# Minibinder mutations against a bacterial universal stress protein

Target, a bacterial universal stress protein: MFAPQRILVPTDFSPSAEVALQHAKSLATAYGSSLTVLHVMDDPLPGFKMPDHVCSIKPIREQLEREAAEHLDGLLTADERQKFRAECLAAWGNPYGKILEYTEAHPIDLIVMGTHGRGAIGHFFMGSVAERVVRMAKCPVLTVRSE

Starting binder: SRFDRLMAEAKEFAEDVVKDDEAIKKMSEEDLIKLREESEVLVKENKGKTKKEVLAILLVLLVTALIQFKRTGNKKYKKQIKRALALIRRIARR

Predicted starting complex, target first:
């Protein structure tokens, strides 16, 4: 019986992720579901050599965390956050790995996500994150095209 | 300002290198090392200034990748140049 109670909405802040969020809101309204919105931050500087006397990438990571938090804060109004009992989370790591990890640790019964990531173009193509999540998730996945 | 001048100089050179590997020859290694040293001063001068400190650190990393690309020709450093530029553009826009 399809009646999702906890919906996970991964986002990379792309147009297709925005459309996916709108669909998730409609489903949450219809079923009284809660929403969890998850943004996964990739390593911004893979393989960079950090000079010892410059110290660390910590200020860069903190800036990216602030930007993610601000972006997430802008996704839902205060009324929507209350209505959907919404959580907006950011995590560092591999996007599909963190999405799956979250669903293994929490009682998510539907994932709603876009089919294309930031920077996707042209013809229909299911991005590698969505493909992996559809294949590996143990709950239903609703994929949303932004066309 | 000196910050803006150094950033513009490094970004323009890096953009040229991304378009054409031969552009790396337009600056000597010695000049790139001086640019990195000046950029390191900017990190210290802007400590605690959140956005400017971050941009200064990225400038040091960008110039470091340029030096490594000049020394080695290894395309992994060209990928690093592209990543640093993209991140600088993203953060400067905010």
């Amino acid at each position: 019986m399809f009646a999702p109670q906890r919906i996970l909405v991964p986002t990379d802040f792309s147009p297709s992720a925005e459309v996916a969020l709108q669909h998730a809101k409609s489903l949450a309204t219809a079923y009284g579901s809660s929403l969890t919105v998850l943004h996964v931050m990739d390593d911004p500087l893979p393989g960079f050599k950090m000079p010892d006397h410059v110290c660390s990438i910590k200020p860069i990571r903190e800036q990216l965390e602030r930007e993610a938090a601000e972006h997430l804060d802008g996704l839902l109004t205060a009324d929507e956050r209350q209505k959907f009992r919404a959580e907006c989370l950011a995590a560092w790591g591999n996007p599909y790995g963190k999405i799956l990890e979250y669903t293994e640790a929490h009682p998510i019964d539907l994932i709603v996500m876009g089919t294309h990531g930031r920077g996707a173009i042209g013809h229909f193509f299911m991005g590698s994150v969505a493909e992996r999540v559809v294949r590996m998730a143990k709950c239903p996945v609703l994929t949303v095209r932004s066309e | 300002s000196r910050f803006d001048r150094l950033m513009a100089e490094a970004k323009e050179f890096a953009e040229d290198v991304v378009k054409d590997d031969e552009a790396i020859k337009k600056m000597s290694e010695e000049d790139l090392i001086k640019l990195r040293e000046e950029s390191e001063v900017l990190v210290k001068e802007n400590k605690g200034k959140t956005k400017k400190e971050v941009l200064a650190i990225l400038l040091v990393l960008l110039v470091t990748a340029l030096i490594q690309f000049k020394r080695t020709g290894n395309k992994k450093y060209k990928k690093q140049i592209k990543r640093a530029l993209a991140l600088i553009r993203r953060i400067a826009r905010r």

The site spans a target loop from Pro44 to Ile57 and a helical stretch from Pro59 to Glu70. Binder helix 4 lies over target Pro59 and Ile60, while helix 5 runs from target Phe48 to Glu67. All structures and binding effects here are computed, and none has been measured.

Each mutant is built on and compared with the reference, the best design so far. Mutations are always in the binder, and target residues are identified as such.

## Helix 5 and its neighbors

The first mutant combines Q80Y, R83Y and L87I. Gln80 hydrogen-bonds to the target's Gly47 backbone and touches its Phe48, Arg83 contacts target Pro44, Pro46 and Phe48, and Leu87 covers target Pro44 and Leu45. Predicted affinity falls sharply. Tyr80 keeps the hydrogen bond, but Tyr83 reaches only target Pro46 and Ile87 only Pro44. Rigid rings and a β-branched side chain may follow this loop less closely.

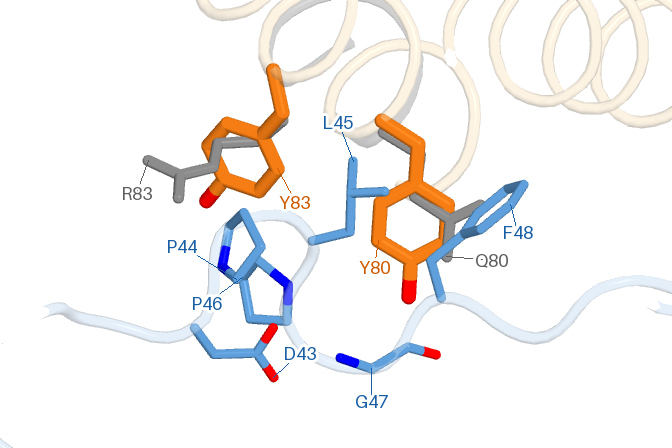
Q80Y and R83Y beside target Pro44, Pro46, Gly47 and Phe48, with old side chains gray, new ones orange and target residues blue. Each close-up shows one of several predicted models, with close polar atoms joined by dashes; only those that persist from model to model count as bonds in the text.

Next come V54A, R90K and R94N. Val54 touches target Pro59, Ile60 and Gln63, while Arg90 and Arg94 form salt bridges with target Glu67 and Glu70, respectively. Modelled binding is roughly preserved, and the reference stays. Ala54 gives up target Gln63, Lys90 keeps its salt bridge and adds target Leu64, and Asn94 loses its ion pair. That pair may be dispensable, or gains elsewhere may offset it.

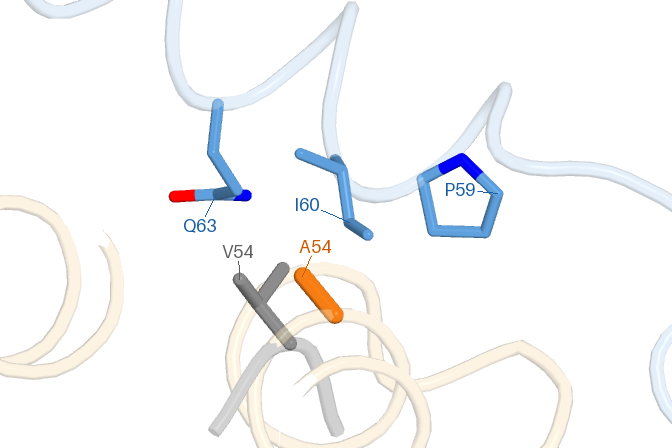
V54A beside target Pro59, Ile60 and Gln63.

V54A appears again with I24V and Q80N. Ile24 has no steady target contact, and Val54 and Gln80 sit as described above. The set produces a predicted gain in binding and becomes the reference. Asn80 still touches target Phe48 without the backbone hydrogen bond, Arg90 now lies against target Leu64 and Glu67, and Arg94 hydrogen-bonds to target Gln63. Smaller side chains may let helix 5 settle closer, though no single mutation can be credited.

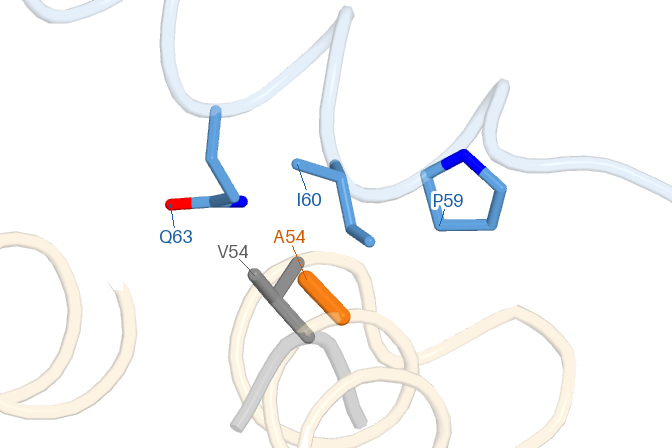
V54A with target Pro59, Ile60 and Gln63 around it.

R83A, L87N and R94L replace an arginine on target Pro46 and Phe48, a leucine now spanning target Pro44, Leu45 and Leu64, and the partner of target Gln63 and Glu70. Computed affinity turns out lower. Ala83 touches only target Phe48, Asn87 trades its nonpolar contacts for a hydrogen bond to the target's Pro44 backbone, and Leu94 loses both polar interactions. One new hydrogen bond probably cannot repay the lost packing.

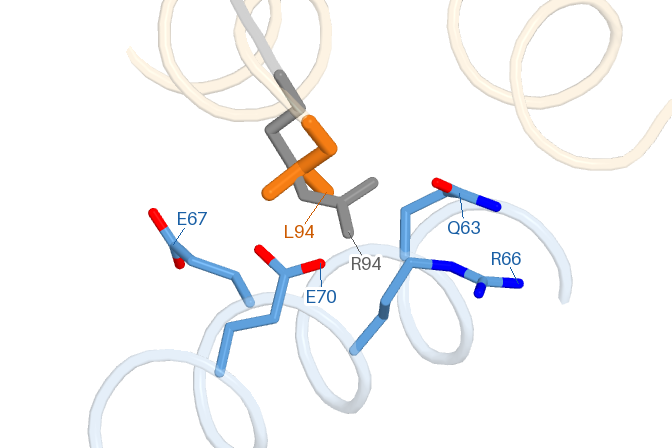
R94L near target Gln63, Glu67 and Glu70.

## Helix 4 and the Pro59–Ile60 patch

The next mutant carries K51L, L58E and N80H. Lys51 grazes target Gln63, Leu58 rests on target Leu45 and Ile60, and Asn80 meets target Phe48. Predicted affinity is much worsened. The binder adopts a different pose, with Glu58 at target Tyr31 and His80 by target Lys138, Cys139 and Pro140. Burying a carboxylate against the original nonpolar patch would be costly, which may explain the move.

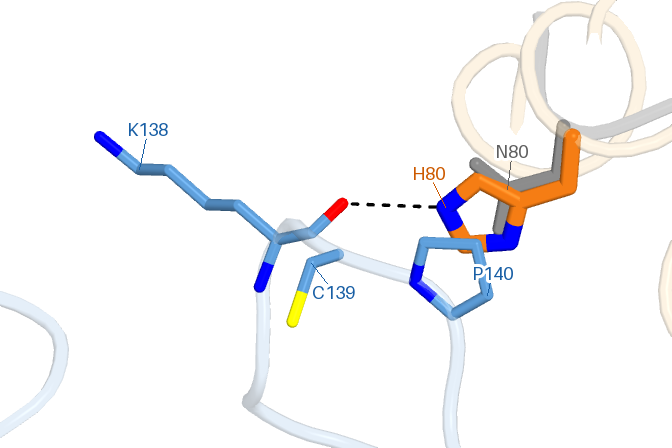
N80H near target Lys138, Cys139 and Pro140, with the old binder superposed on the new pose.

K51L is then paired with E53M and T64W. Lys51 is at the rim, Glu53 leans on target Pro59, and Thr64 has no steady contact. This set is a heavy loser for predicted binding. No reliable pose emerges, so contacts cannot explain the result. Tryptophan may be too bulky at 64, or the more hydrophobic surface may suit the site poorly.

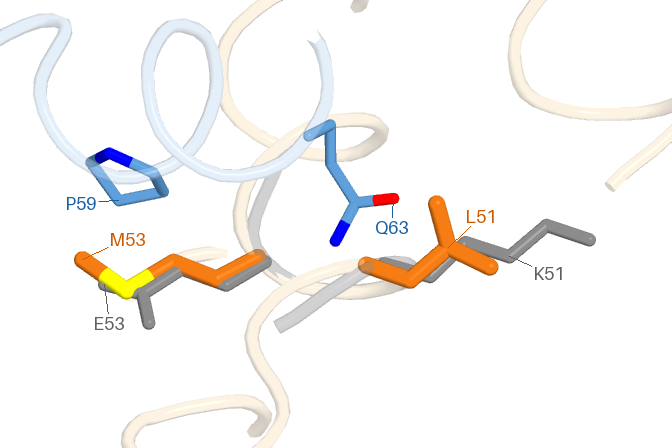
E53M and K51L superposed on the reference pose, near target Pro59 and Gln63.

E53S, L87V and R94F alter the residues facing target Pro59, the target's Pro44–Leu45–Leu64 cluster and target Glu70. Expected affinity falls relative to the reference. Ser53 still touches target Pro59, but Val87 retains only target Pro44, and Phe94 lies against target Glu67 and Glu70 with no charge to pair with them. Valine appears too short to span the cluster.

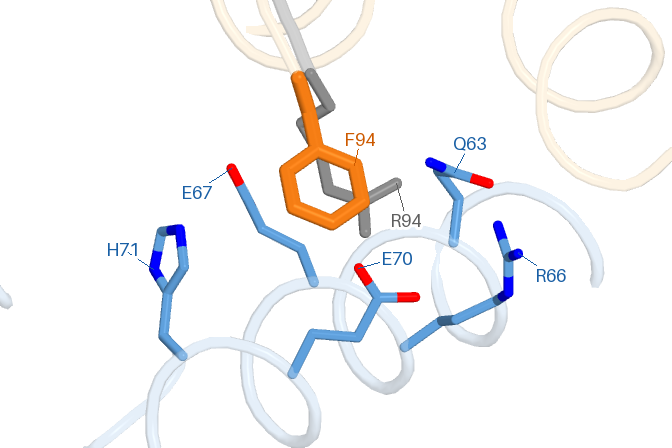
R94F near target Gln63, Glu67 and Glu70, with the old binder superposed on the new pose.

E53G, I57A and L87F follow. Glu53 and Ile57 both touch target Pro59, Ile57 also covers target Ile60, and Leu87 fills the cluster. Modelled binding is greatly diminished. The pose shifts, binder residues 53, 54 and 57 all but release target Pro59, and Phe87 misses target Leu45. Trimming helix 4 probably removes the surface that seats it, and glycine may also loosen the helix.

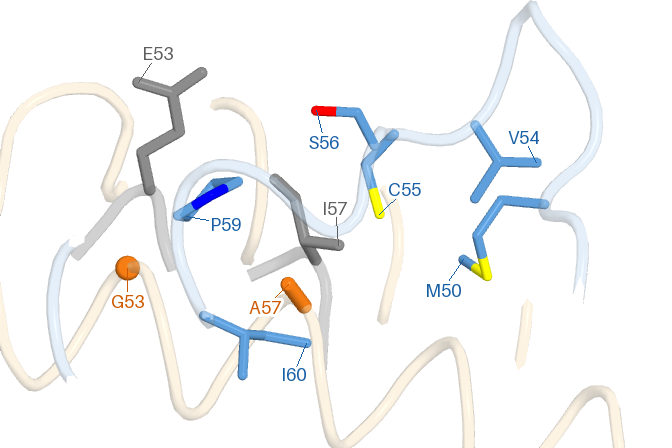
I57A and E53G beside target Pro59 and Ile60.

T50G, T64H and L66M involve residues with little direct role: Thr50 brushes target Gln63 and Arg66, and the other two lack steady contacts. Together they produce a computed gain in binding, and all three pass into the reference. His64 now rests on target Pro51, while Gly50 and Met66 add no firm contact and Leu58 lets go of target Leu45. A ring against proline is a plausible benefit, but effects on the binder's own fold could also contribute.

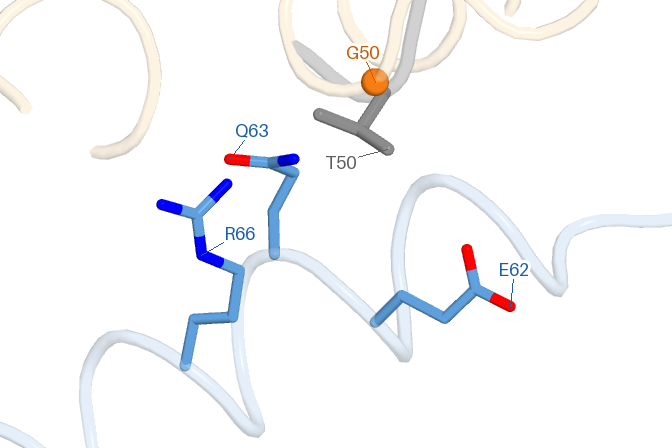
T50G near target Glu62, Gln63 and Arg66.

## The Glu67 side and the His53 side

G50D, R90N and I91N are made together. Gly50 skims target Gln63, Ile91 lies against it, and Arg90 covers target Leu64 while pairing with target Glu67. Predicted affinity turns out far lower. The mutant has no dependable pose. Two short amides can supply neither the positive charge nor the nonpolar surface, which is a likely cause.

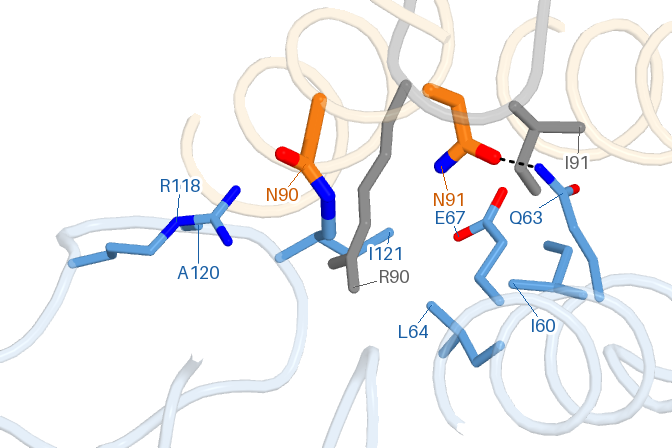
I91N and R90N near target Gln63, Leu64 and Glu67.

E40L, N80M and R83L swap polar residues for hydrophobic ones. Glu40 hydrogen-bonds to target His53, Asn80 and Arg83 share target Phe48, and Arg83 also touches target Pro46. Modelled affinity is substantially worsened. Leu40 stays on target His53 without a hydrogen bond, Met80 gains no new partner, and Leu83 loses target Phe48. These positions seem to need more than hydrophobicity.

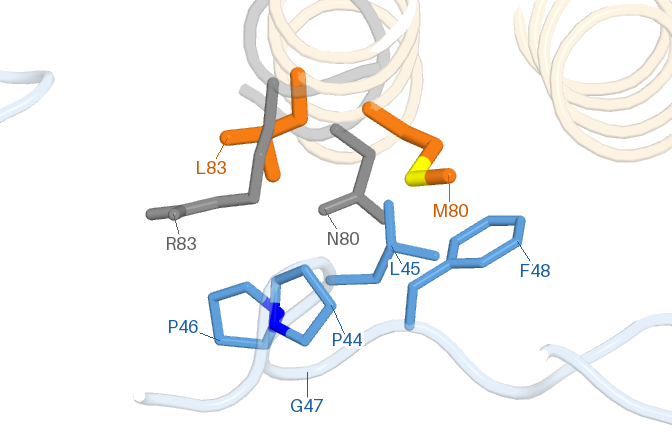
R83L and N80M beside target Pro46, Gly47 and Phe48.

The next set is E40R, A84D and L87V. Glu40 engages target His53, Ala84 just reaches target Phe48, and Leu87 spans its cluster. It is a decided loser for predicted binding. No trustworthy pose remains to inspect. Reversing the charge at 40, placing an acid beside an aromatic ring and shortening 87 could each contribute.

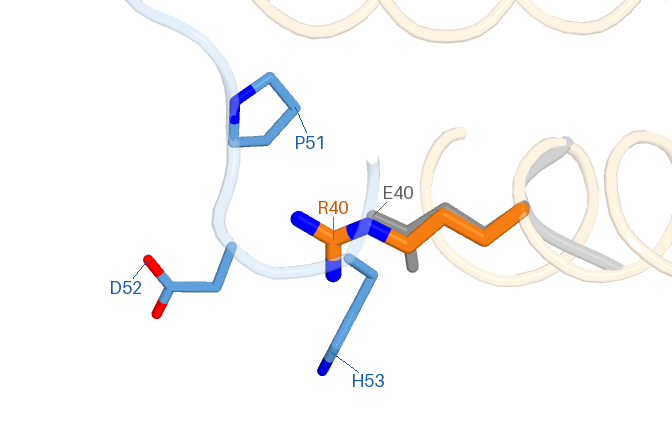
E40R superposed on the reference pose, near target Pro51, Asp52 and His53.

K51Q, E53A and L58W change residues that graze target Gln63, lean on target Pro59 and touch target Ile60, respectively. Computed affinity falls steeply. Again the binder finds no convincing placement. An indole may not fit where Leu58 sits, although the other two mutations cannot be excluded.

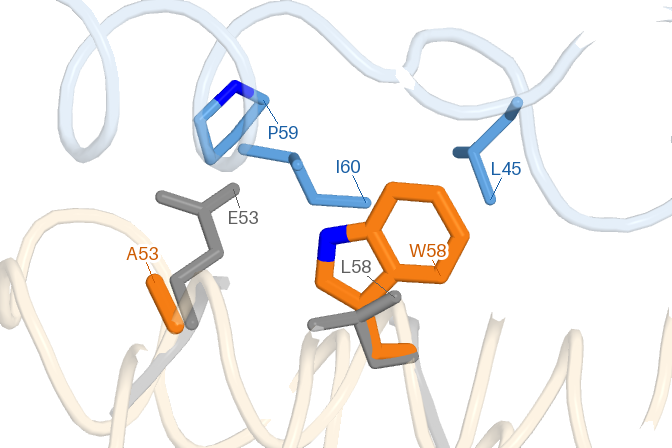
L58W and E53A superposed on the reference pose, near target Leu45, Pro59 and Ile60.

G50E and K51Y, at two positions on the fringe of target Gln63, are combined with L87M in the cluster. Predicted binding is strongly diminished. Glu50 gains a salt bridge to target Arg66 and a backbone hydrogen bond to target Gln63, Tyr51 remains peripheral, and Met87 loses target Leu45. The contacts do not fully explain so large a drop, though the lost packing or the removal of a flexible loop glycine may matter.

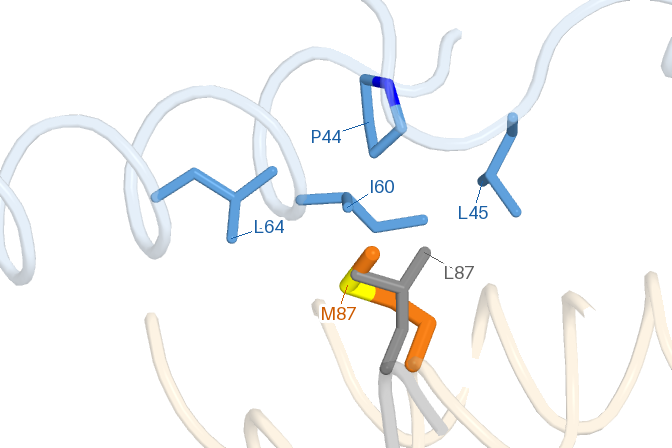
L87M among target Pro44, Leu45, Ile60 and Leu64.

## The loop around Phe48 and Pro51

H64M, N80W and R90H replace the residues on target Pro51, Phe48 and the Leu64–Glu67 pair. They produce a large loss in modelled binding. Met64 adds target Met50 and Trp80 adds target Gly47, but His90 keeps only a hydrogen bond to target Glu67, and Glu40 no longer packs against target His53. Added bulk may displace the loop while the missing salt bridge weakens the opposite end.

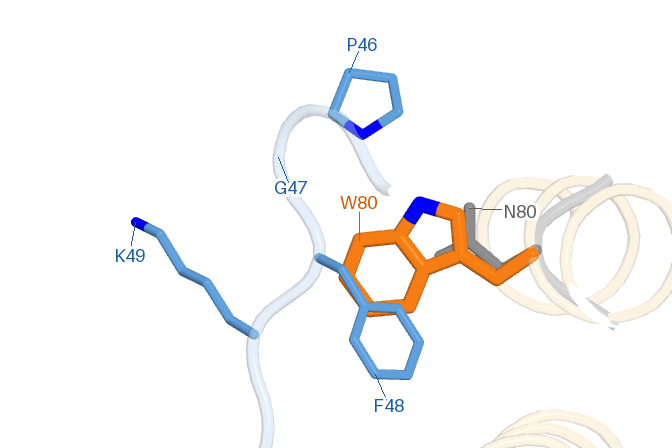
N80W beside target Pro46, Gly47, Phe48 and Lys49.

L61R, H64E and R94Y come next. Leu61 nestles among target Leu45, Phe48 and Met50, His64 rests on target Pro51, and Arg94 pairs with target Glu70. Expected affinity turns out much lower. Arg61 keeps those neighbors and hydrogen-bonds to the target backbone at Phe48 and Cys55, Glu64 moves to target Met50, and Tyr94 swaps the salt bridge for a hydrogen bond. Desolvating charges in a nonpolar pocket probably costs more than the new bonds return.

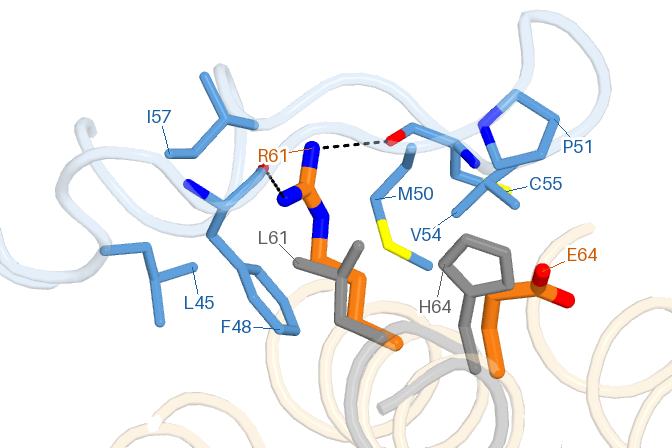
L61R and H64E near target Leu45, Phe48, Met50, Pro51 and Cys55.

E40K, E53D and N80L alter the partners of target His53, Pro59 and Phe48. Predicted affinity is severely worsened. Asp53 and Leu80 keep their contacts, but Lys40 leaves target His53, His64 loses target Pro51, and Arg83 loses target Phe48. This suggests that Glu40 helps hold the loop against the binder, though its effect is not isolated.

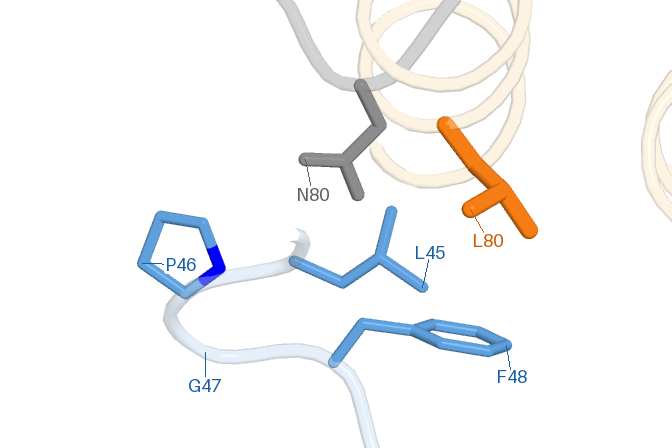
N80L beside target Leu45, Pro46, Gly47 and Phe48.

## The whole interface

The best design carries I24V, T50G, V54A, T64H, L66M and Q80N. It has a confidently modelled interface and is predicted to bind better than the starting binder.

Its sequence: SRFDRLMAEAKEFAEDVVKDDEAVKKMSEEDLIKLREESEVLVKENKGKGKKEALAILLVLLVHAMIQFKRTGNKKYKKNIKRALALIRRIARR

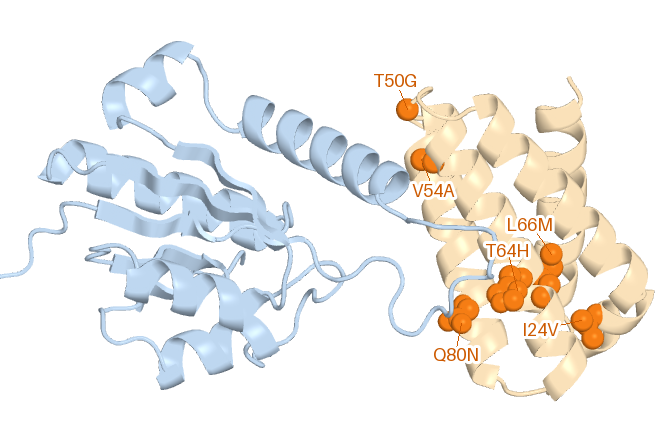
The whole complex, with the target pale blue, the binder pale orange and side chains that differ from the start as orange spheres.

Because mutations come in groups, preferences at single positions are inferences. The predictions favor a compact nonpolar center: Ala54 and Ile57 over target Pro59 and Ile60, Leu58 on target Ile60, Leu61 among target Leu45, Phe48 and Met50, and Ile91 against target Gln63. Leucine looks particularly well suited to 87, since no replacement there reaches target Leu45.

At the edges, they favor polar side chains that also pack: Glu40 on target His53, Glu53 on target Pro59, His64 on target Pro51, and a small amide at 80 with Arg83 around target Phe48. Position 90 suits a long cation facing target Glu67, while Arg94's pairing with target Glu70 seems more negotiable.

The predictions disfavor charges at 58, 61 and 84, tryptophan at 58 or 64, large or hydrophobic residues at 80, and removing the acid at 40. New hydrogen bonds or salt bridges are not expected to make up for disturbed packing at the center.